# A minibinder against 4-hydroxybenzoyl-CoA thioesterase

The target was 4-hydroxybenzoyl-CoA thioesterase from Pseudomonadota: MSTHKEIVYTARVEFGDCDPAGIVWFPNFFRWIDAASRHFFAGCGVPRWEETTQTIGVIGTPLVDTHTRFVKVASYGDTLEIAVRITEWRDKSFVQTYRVTRGEDLILECEEVRIFAAKREGGGIRAVPIPPSIRALCE

The starting design was a 74-residue minibinder: SWPEEYALHMLNNLIPFGKFLKESYFFGGLKGLYKYAKDEFESLKKYIKEHGINVEEYIKEVEELVKFLDKFYN

Folding the sequences together gives this model.
Amino acid sequence: MSTHKEIVYTARVEFGDCDPAGIVWFPNFFRWIDAASRHFFAGCGVPRWEETTQTIGVIGTPLVDTHTRFVKVASYGDTLEIAVRITEWRDKSFVQTYRVTRGEDLILECEEVRIFAAKREGGGIRAVPIPPSIRALCE
Amino acid sequence: SWPEEYALHMLNNLIPFGKFLKESYFFGGLKGLYKYAKDEFESLKKYIKEHGINVEEYIKEVEELVKFLDKFYN
């Protein structure tokens, strides 16, 4: 019934990801979420951003906005599954969603607005229209 | 010592997170996370000074990341 592809990224919580009490230092969730975003595109068959930079000028999908609802803590030794979907496609931006679980326990939910970006001559980056070839792979 | 171990542990969280932010700083979406981490770093510097902990190379690395990131997040 769902028309959205879902790709799962798995992260193991290591002690270095935690505060001294063994609880995940919460900003580290966002490093894992960013890795999960790249994993989603790879799982859909999108070439690595290094390649798309050379072939079509797209350097990646930088974050524009994020909203996260934290439900439970995660701890050293936990295995986290991050279920990733793209739930909305716009002209230059898209909504990517994340559901982070430990077994049956929900840890957090995250919604990101991201853009497809290209390098600007003279420095910086700019948003570009979503490449149709990439959208076709990820739908 | 516990104070030194604590300081090194937190610096080893801050450095990779700062590098992540440097790669992802665009459009302000991570501003709240940056502010939180920067406040944690400022508190950690006070702790390091109070306990006379020698971790100067780690502090310099975080300060360079903050210098870069302040241009985009404040």
């Amino acid at each position: 019934m769902s028309t959205h592809k879902e790709i799962v990224y798995t992260a193991r919580v290591e002690f270095g990801d935690c505060d001294p009490a063994g609880i995940v230092w919460f900003p580290n969730f966002f490093r894992w979420i960013d890795a999960a975003s790249r994993h989603f595109f790879a799982g859909c068959g999108v070439p690595r951003w290094e390649e798309t930079t050379q072939t079509i000028g797209v350097i990646g999908t930088p974050l524009v906005d994020t909203h996260t609802r934290f439900v439970k803590v995660a701890s050293y030794g936990d295995t986290l599954e991050i279920a990733v979907r793209i739930t909305e496609w716009r002209d230059k931006s898209f909504v990517q969603t994340y559901r982070v679980t430990r077994g049956e326990d929900l840890i957090l939910e995250c919604e990101e607005v991201r853009i497809f970006a290209a390098k600007r001559e003279g420095g910086g980056i700019r948003a570009v229209p979503i490449p149709p070839s990439i959208r076709a792979l990820c739908e | 010592s516990w104070p030194e171990e604590y300081a090194l542990h937190m610096l080893n969280n801050l450095i990779p997170f700062g590098k992540f932010l440097k790669e992802s700083y665009f459009f302000g979406g991570l501003k709240g996370l940056y502010k939180y981490a920067k406040d944690e770093f400022e508190s950690l510097k006070k702790y390091i000074k109070e306990h006379g902990i020698n971790v100067e190379e780690y502090i310099k690395e975080v300060e360079e990341l903050v210098k870069f990131l302040d241009k985009f997040y404040n």

The site centered on a hydrophobic patch formed by target Trp25, Phe26, Pro27 and Phe30. Around it lay the target's Phe15 to Pro20 segment, its polar Asn28, Arg31 and Asp34, and a nonpolar stretch of Pro62, Leu63, Val64, Ile115 and Ile125. The binder covered this surface with two helices and the loop between them.

All structures here were computed, and every binding outcome is a prediction from a modelled interface, not a measurement. Each round changed the running best, which at first was the starting design.

## Aromatic side chains around the binder's loop

The first round made Y36P in helix 2, where the tyrosine had rested against target Trp25, Phe26 and Pro27. The change left a far weaker predicted binder, which could not be placed reliably on the target. Proline removes both the aromatic ring and a backbone NH, so it probably cost packing and disturbed the helix.

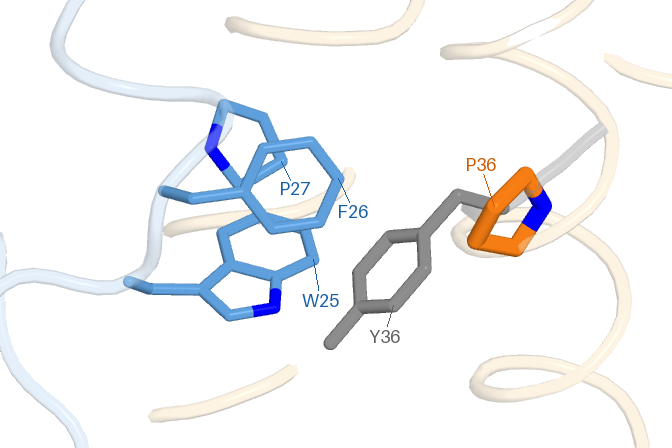
Y36P beside target Trp25, Phe26 and Pro27, with the old side chain in gray, the new one in orange and the target's residues in blue. Only one of the repeated predictions is pictured each time, with dashes for its possible hydrogen bonds; the description keeps to bonds found in a majority of the models.

F26V shortened the binder's own Phe26, a loop residue touching target Pro62 and Ile125. This variant was predicted to match the running best and was not kept. Valine only grazed target Leu63, suggesting that the ring's contacts had brought little net benefit.

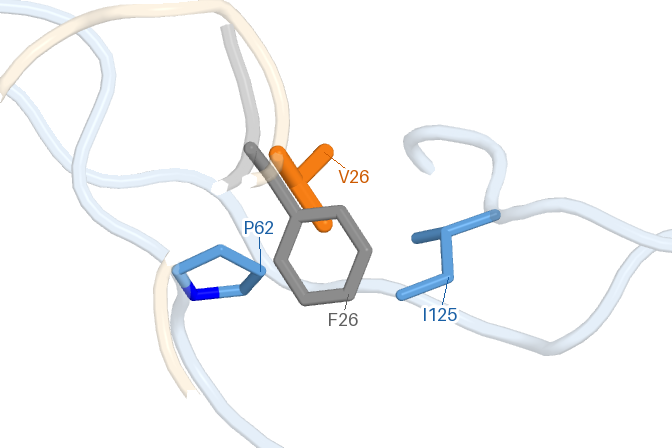
F26V with target Pro62 and Ile125.

## Along helix 1

F20R replaced a ring that lay against target Phe30, Arg31 and Asp34. Predicted binding went down steeply, and no dependable pose emerged. Arginine might have paired with target Asp34, but it likely gave up nonpolar packing while bringing positive charge near target Arg31.

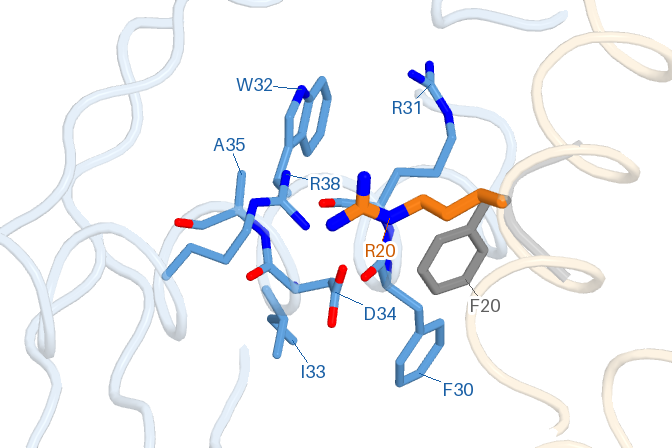
F20R laid onto the earlier design's pose, with target residues including Phe30, Arg31, Asp34 and Arg38.

H9Q changed a histidine that fitted against target Phe15, Cys18, Asp19 and Pro20 and hydrogen-bonded to the Cys18 backbone. The prediction was strongly unfavorable, with the binder's placement left uncertain. Glutamine can also form hydrogen bonds, so the flat, rigid shape of histidine may have mattered too.

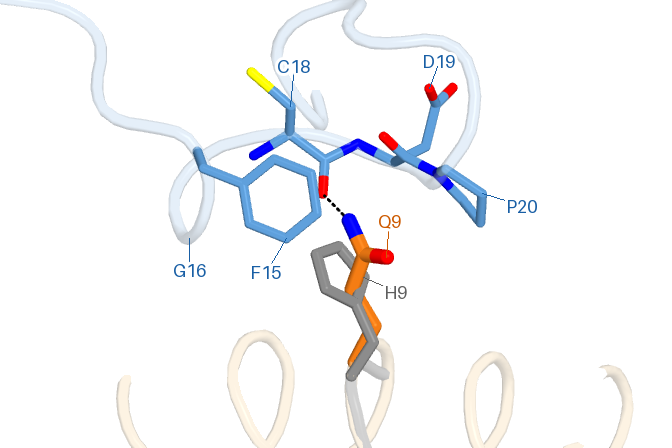
H9Q with target Phe15, Gly16, Cys18, Asp19 and Pro20.

F20M/E40W altered both the ring on target Phe30, Arg31 and Asp34 and a helix 2 glutamate that just brushed target Trp25. The pair left a much weaker binder in the prediction, without a convincing bound arrangement. Either the lost ring or the bulky new tryptophan could have been responsible.

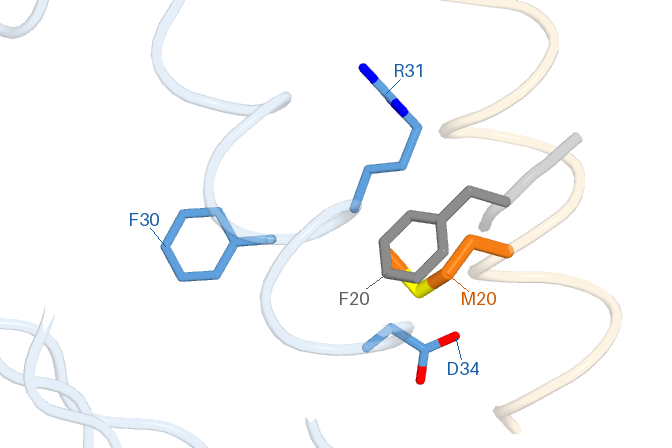
The F20M change with target Phe30, Arg31 and Asp34.

P16R replaced a proline within helix 1 that hardly reached target Arg31. The variant was predicted to outbind the running best by a wide margin and took its place. Arg16 formed a salt bridge with target Asp17, hydrogen-bonded to the target Gly16 backbone and lay along target Arg31 despite their like charges. Binder Leu33 also gained contact with target Pro27. The new polar bonds and the removal of a proline from the helix probably both helped.

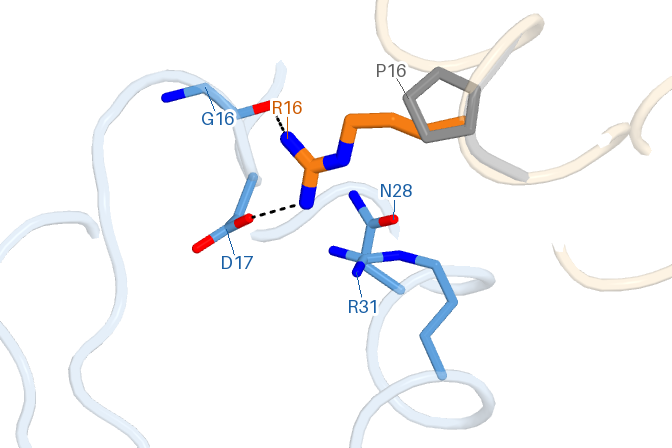
P16R with target Gly16, Asp17, Asn28 and Arg31.

## The patch at target Trp25 and Pro27

With Arg16 carried forward, F17Y added a hydroxyl to the ring covering target Trp25 and Pro27. Computed binding fell sharply. Tyrosine kept both contacts and reached target Arg31, but binder Glu40 lost the hydrogen bond it made to target Trp25 in the running best. The contacts alone did not explain so large a drop; one possibility is that the hydroxyl was buried without a partner.

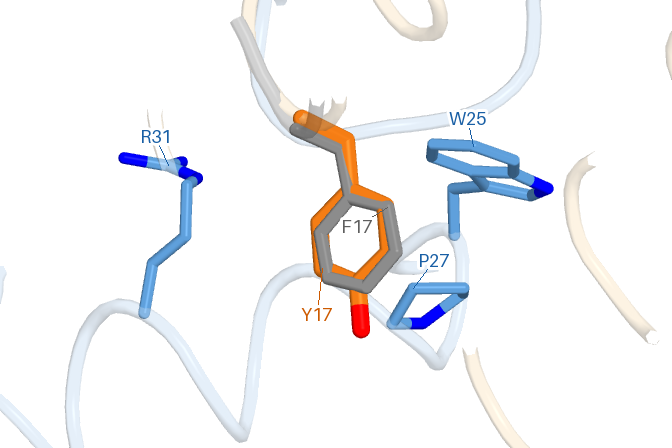
F17Y with target Trp25, Pro27 and Arg31.

F17L exchanged the same ring on target Trp25 and Pro27 for a branched aliphatic side chain. It had essentially no predicted effect, and Phe17 stayed. Leucine held both contacts, and binder Tyr36 regained contact with target Trp25. The bond from binder Glu40 disappeared here too, so its loss was unlikely to account for the tyrosine result. Nonpolar character seemed to count for more than aromaticity.

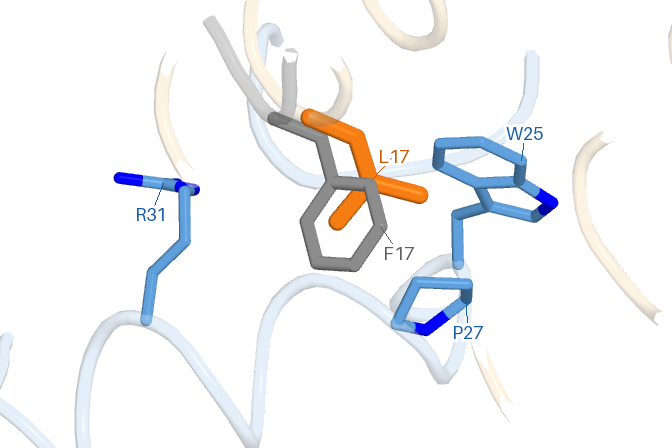
F17L with target Trp25, Pro27 and Arg31.

Y36R put a charged side chain where tyrosine covered target Phe26 and Pro27. That left a weaker predicted binder. Arginine still touched target Phe26 but no longer Pro27, so its slender chain was probably only a partial substitute for the broad ring.

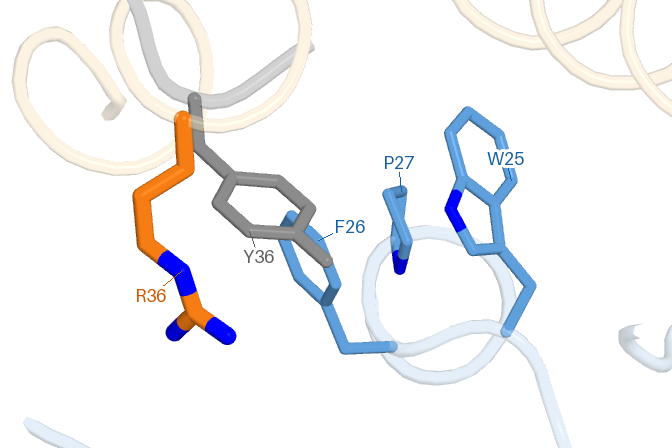
Y36R with target Trp25, Phe26 and Pro27.

## The contact face of helix 1

N13F replaced an asparagine that touched target Trp25 and hydrogen-bonded to both target Asn28 and the target Cys18 backbone. The variant was predicted to underperform the running best by a long way, and its position on the target was unresolved. Phenylalanine can make neither bond and was probably too large for the space.

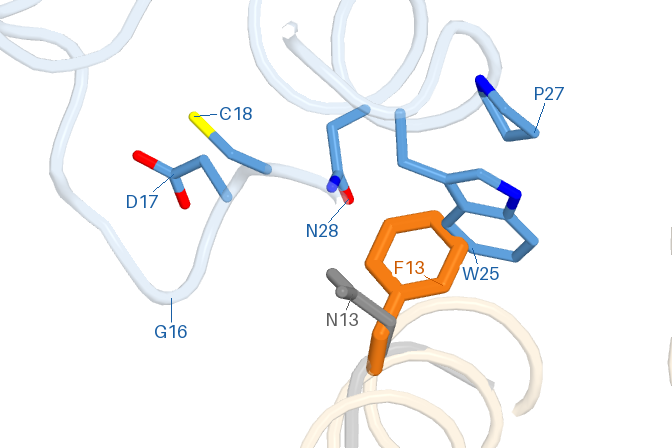
N13F laid onto the earlier design's pose, with target residues including Cys18, Trp25 and Asn28.

H9W/R16W changed two polar residues together. Binder His9 had touched target Phe15, Asp19 and Pro20 and bonded to the Cys18 backbone, while binder Arg16 had engaged target Gly16, Asp17 and Arg31. Modelled binding dropped a long way. The pose shifted, putting Trp9 on target Phe15 and Gly16, and Trp16 on target Phe30 and Arg31. Binder Asn13 lost both hydrogen bonds, and binder Met10 left target Asp19. Fresh packing, such as binder Phe20 on target Leu63, apparently could not replace the polar network, though neither tryptophan could be singled out.

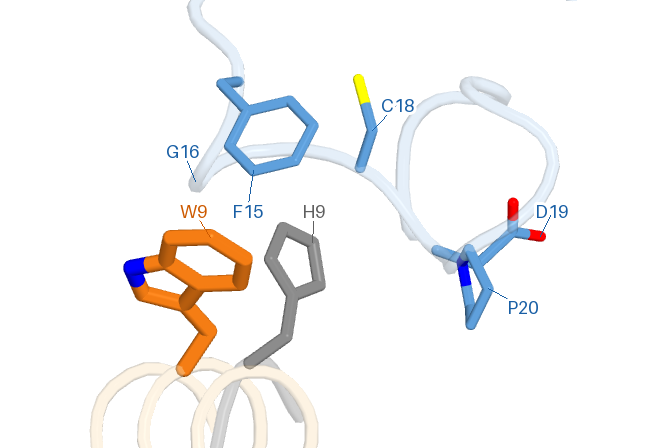
The H9W change with target Phe15, Gly16, Cys18, Asp19 and Pro20.

F20D placed a short acidic side chain where the ring met target Phe30, Arg31 and Asp34. The computed effect was highly unfavorable. Aspartate formed a salt bridge with target Arg31 but lost the other two contacts, while binder His9 added packing against target Cys18. With either charge faring poorly at position 20, nonpolar coverage was the likelier requirement.

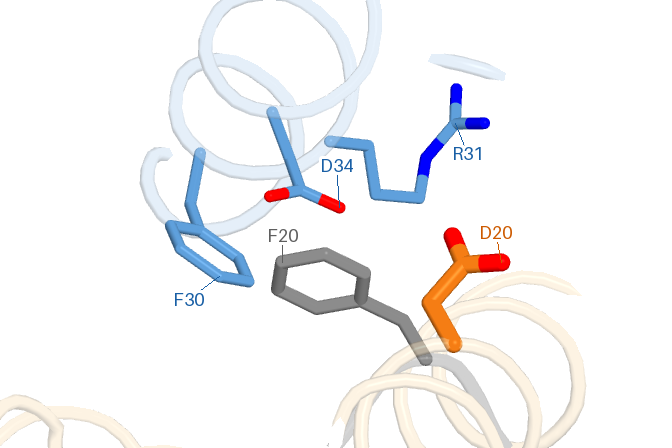
F20D with target Phe30, Arg31 and Asp34.

## Near target Leu63 and Cys18

F26S put a small polar residue in the binder's loop, where the phenylalanine by then leaned on target Leu63. It left a stronger predicted binder, which became the running best. Serine kept that contact and added a hydrogen bond to the target Leu63 backbone. Neighboring binder Phe27 lost its own backbone bond to that residue, along with its contact with target Ile125. Since valine had made no difference, the gain may have come from the hydroxyl or a freer loop, although this exchange of bonds did not clearly explain it.

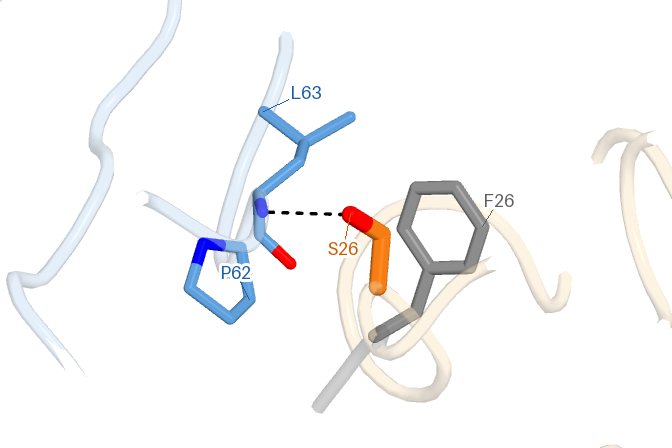
F26S with target Pro62 and Leu63.

On the design carrying Arg16 and Ser26, N13Y replaced the asparagine that linked target Cys18 and Asn28 beside Trp25. The variant fell far short of the running best in the prediction and had no well-defined pose. Tyrosine's hydroxyl sits much farther out than asparagine's amide, so, as with phenylalanine, crowding and lost hydrogen bonds were the likely causes.

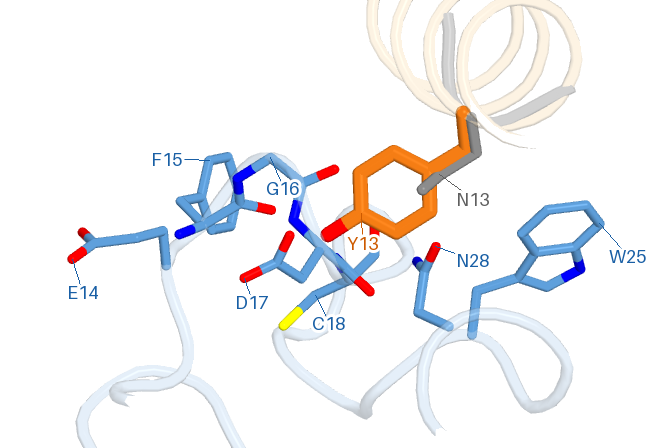
N13Y laid onto the earlier design's pose, with target Glu14 through Cys18, Trp25 and Asn28.

L30K/L33I changed a loop leucine touching target Leu63 and a helix 2 leucine touching target Phe26 and Phe30. Predicted binding went up, and both changes were carried forward. Lys30 stayed against target Leu63 and formed a salt bridge with target Asp34, while Ile33 added target Pro27 to the leucine's contacts. Binder Phe27 recovered its backbone bond to target Leu63 and settled against target Val64 and Ile115, as binder Ser26 stopped packing against target Leu63. Lysine's nonpolar stem and charged tip seemed well suited to this boundary, but the gain belonged to the pair.

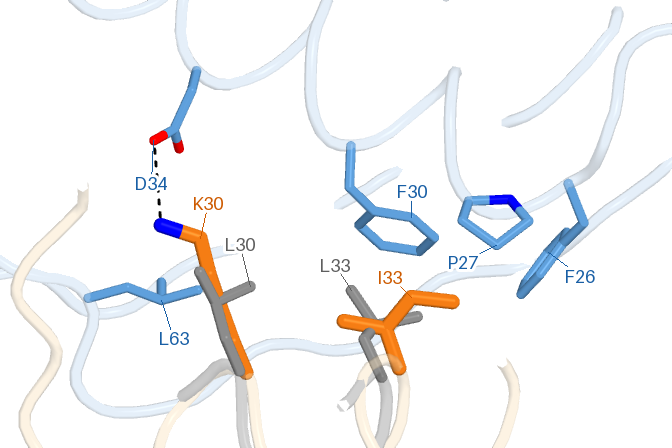
L30K/L33I with target Phe26, Pro27, Phe30, Asp34 and Leu63.

## Where both helices meet the hydrophobic patch

F17A/Y36K removed two binder rings, Phe17 from target Trp25, Pro27 and Arg31, and Tyr36 from target Phe26 and Pro27. The modelled effect was unfavorable. Ala17 still touched target Trp25 and Pro27, but Lys36 reached only target Phe26. Binder Asn13 lost its bond to target Asn28, and binder Ile33 came away from target Phe26 and Pro27. Thinner packing probably loosened the center of the interface, though each change's share was unknown.

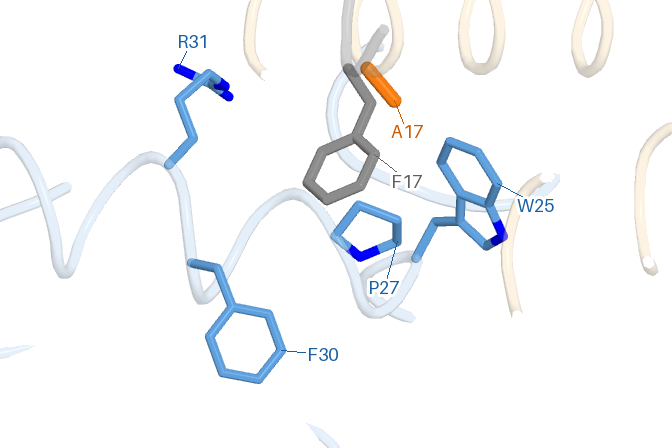
The F17A change with target Trp25, Pro27, Phe30 and Arg31.

F17M substituted a flexible nonpolar chain for the ring on target Trp25, Pro27 and Arg31. It left a binder predicted to be about equally good, and Phe17 was retained. Methionine kept those contacts and added target Asn28. Binder Glu40 gained packing against target Trp25, while binder Ile33 lost target Phe26. Like leucine, methionine appeared to supply enough hydrophobic surface.

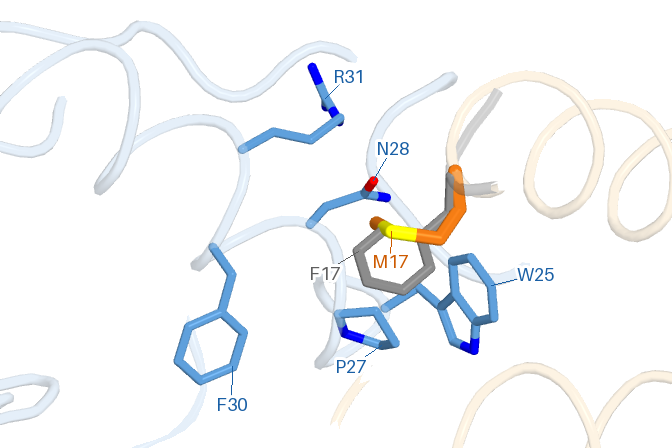
F17M with target Trp25, Pro27, Asn28, Phe30 and Arg31.

Y36N/A37M changed neighbors in helix 2, the tyrosine on target Phe26 and Pro27 and the alanine on target Trp25. This binder was predicted to underperform the running best severely. Asn36 touched only target Phe26, Met37 found no lasting contact, and binder Ile33 lost target Phe26 and Pro27. Losing the ring, enlarging the alanine, or both may have spoiled the fit of helix 2.

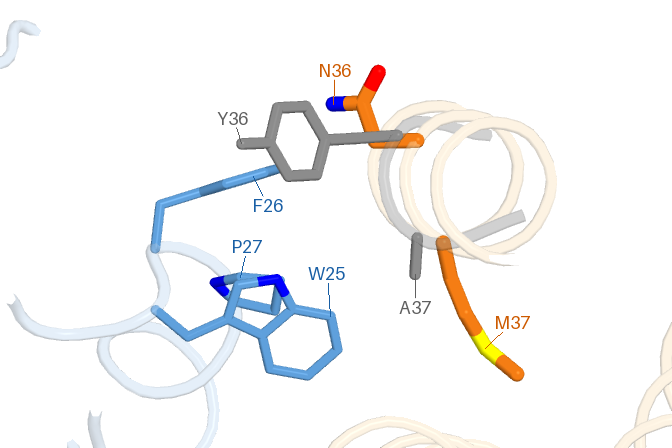
Y36N/A37M with target Trp25, Phe26 and Pro27.

## The interface as a whole

The best design overall carried P16R/F26S/L30K/L33I. It had a confidently modelled interface and was predicted to bind far better than the start.

Its sequence was: SWPEEYALHMLNNLIRFGKFLKESYSFGGKKGIYKYAKDEFESLKKYIKEHGINVEEYIKEVEELVKFLDKFYN

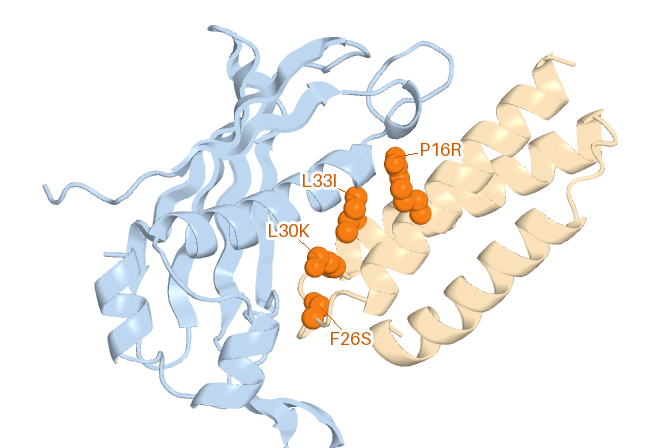
The whole final complex, with the target in pale blue, the binder in pale orange and the side chains that differ from the start as orange spheres.

Against the target's Gly16 to Pro20 segment, the predictions favored well-fitted polar side chains. These were binder His9 and Asn13, both bonded to the target Cys18 backbone, and binder Arg16, which reached target Gly16 and Asp17. Large aromatics at these positions fared badly, as did glutamine at 9.

Over the hydrophobic patch, they favored phenylalanine at binder position 20 and tyrosine at 36, with phenylalanine, leucine or methionine at 17. Binder Ile33 and Ala37 completed that surface, though neither position was changed alone. In the loop, they favored serine at 26 and, together with Ile33, a lysine at 30 that reached target Asp34. Binder Phe27 and Gly29, never varied, supplied backbone hydrogen bonds around target Leu63.

The predictions argued against proline in the contact helices, tyrosine at binder position 17 and charge at 20 or 36. Salt bridges accompanied predicted gains where the surrounding packing was preserved, but one made at the expense of a central ring did not make up for it.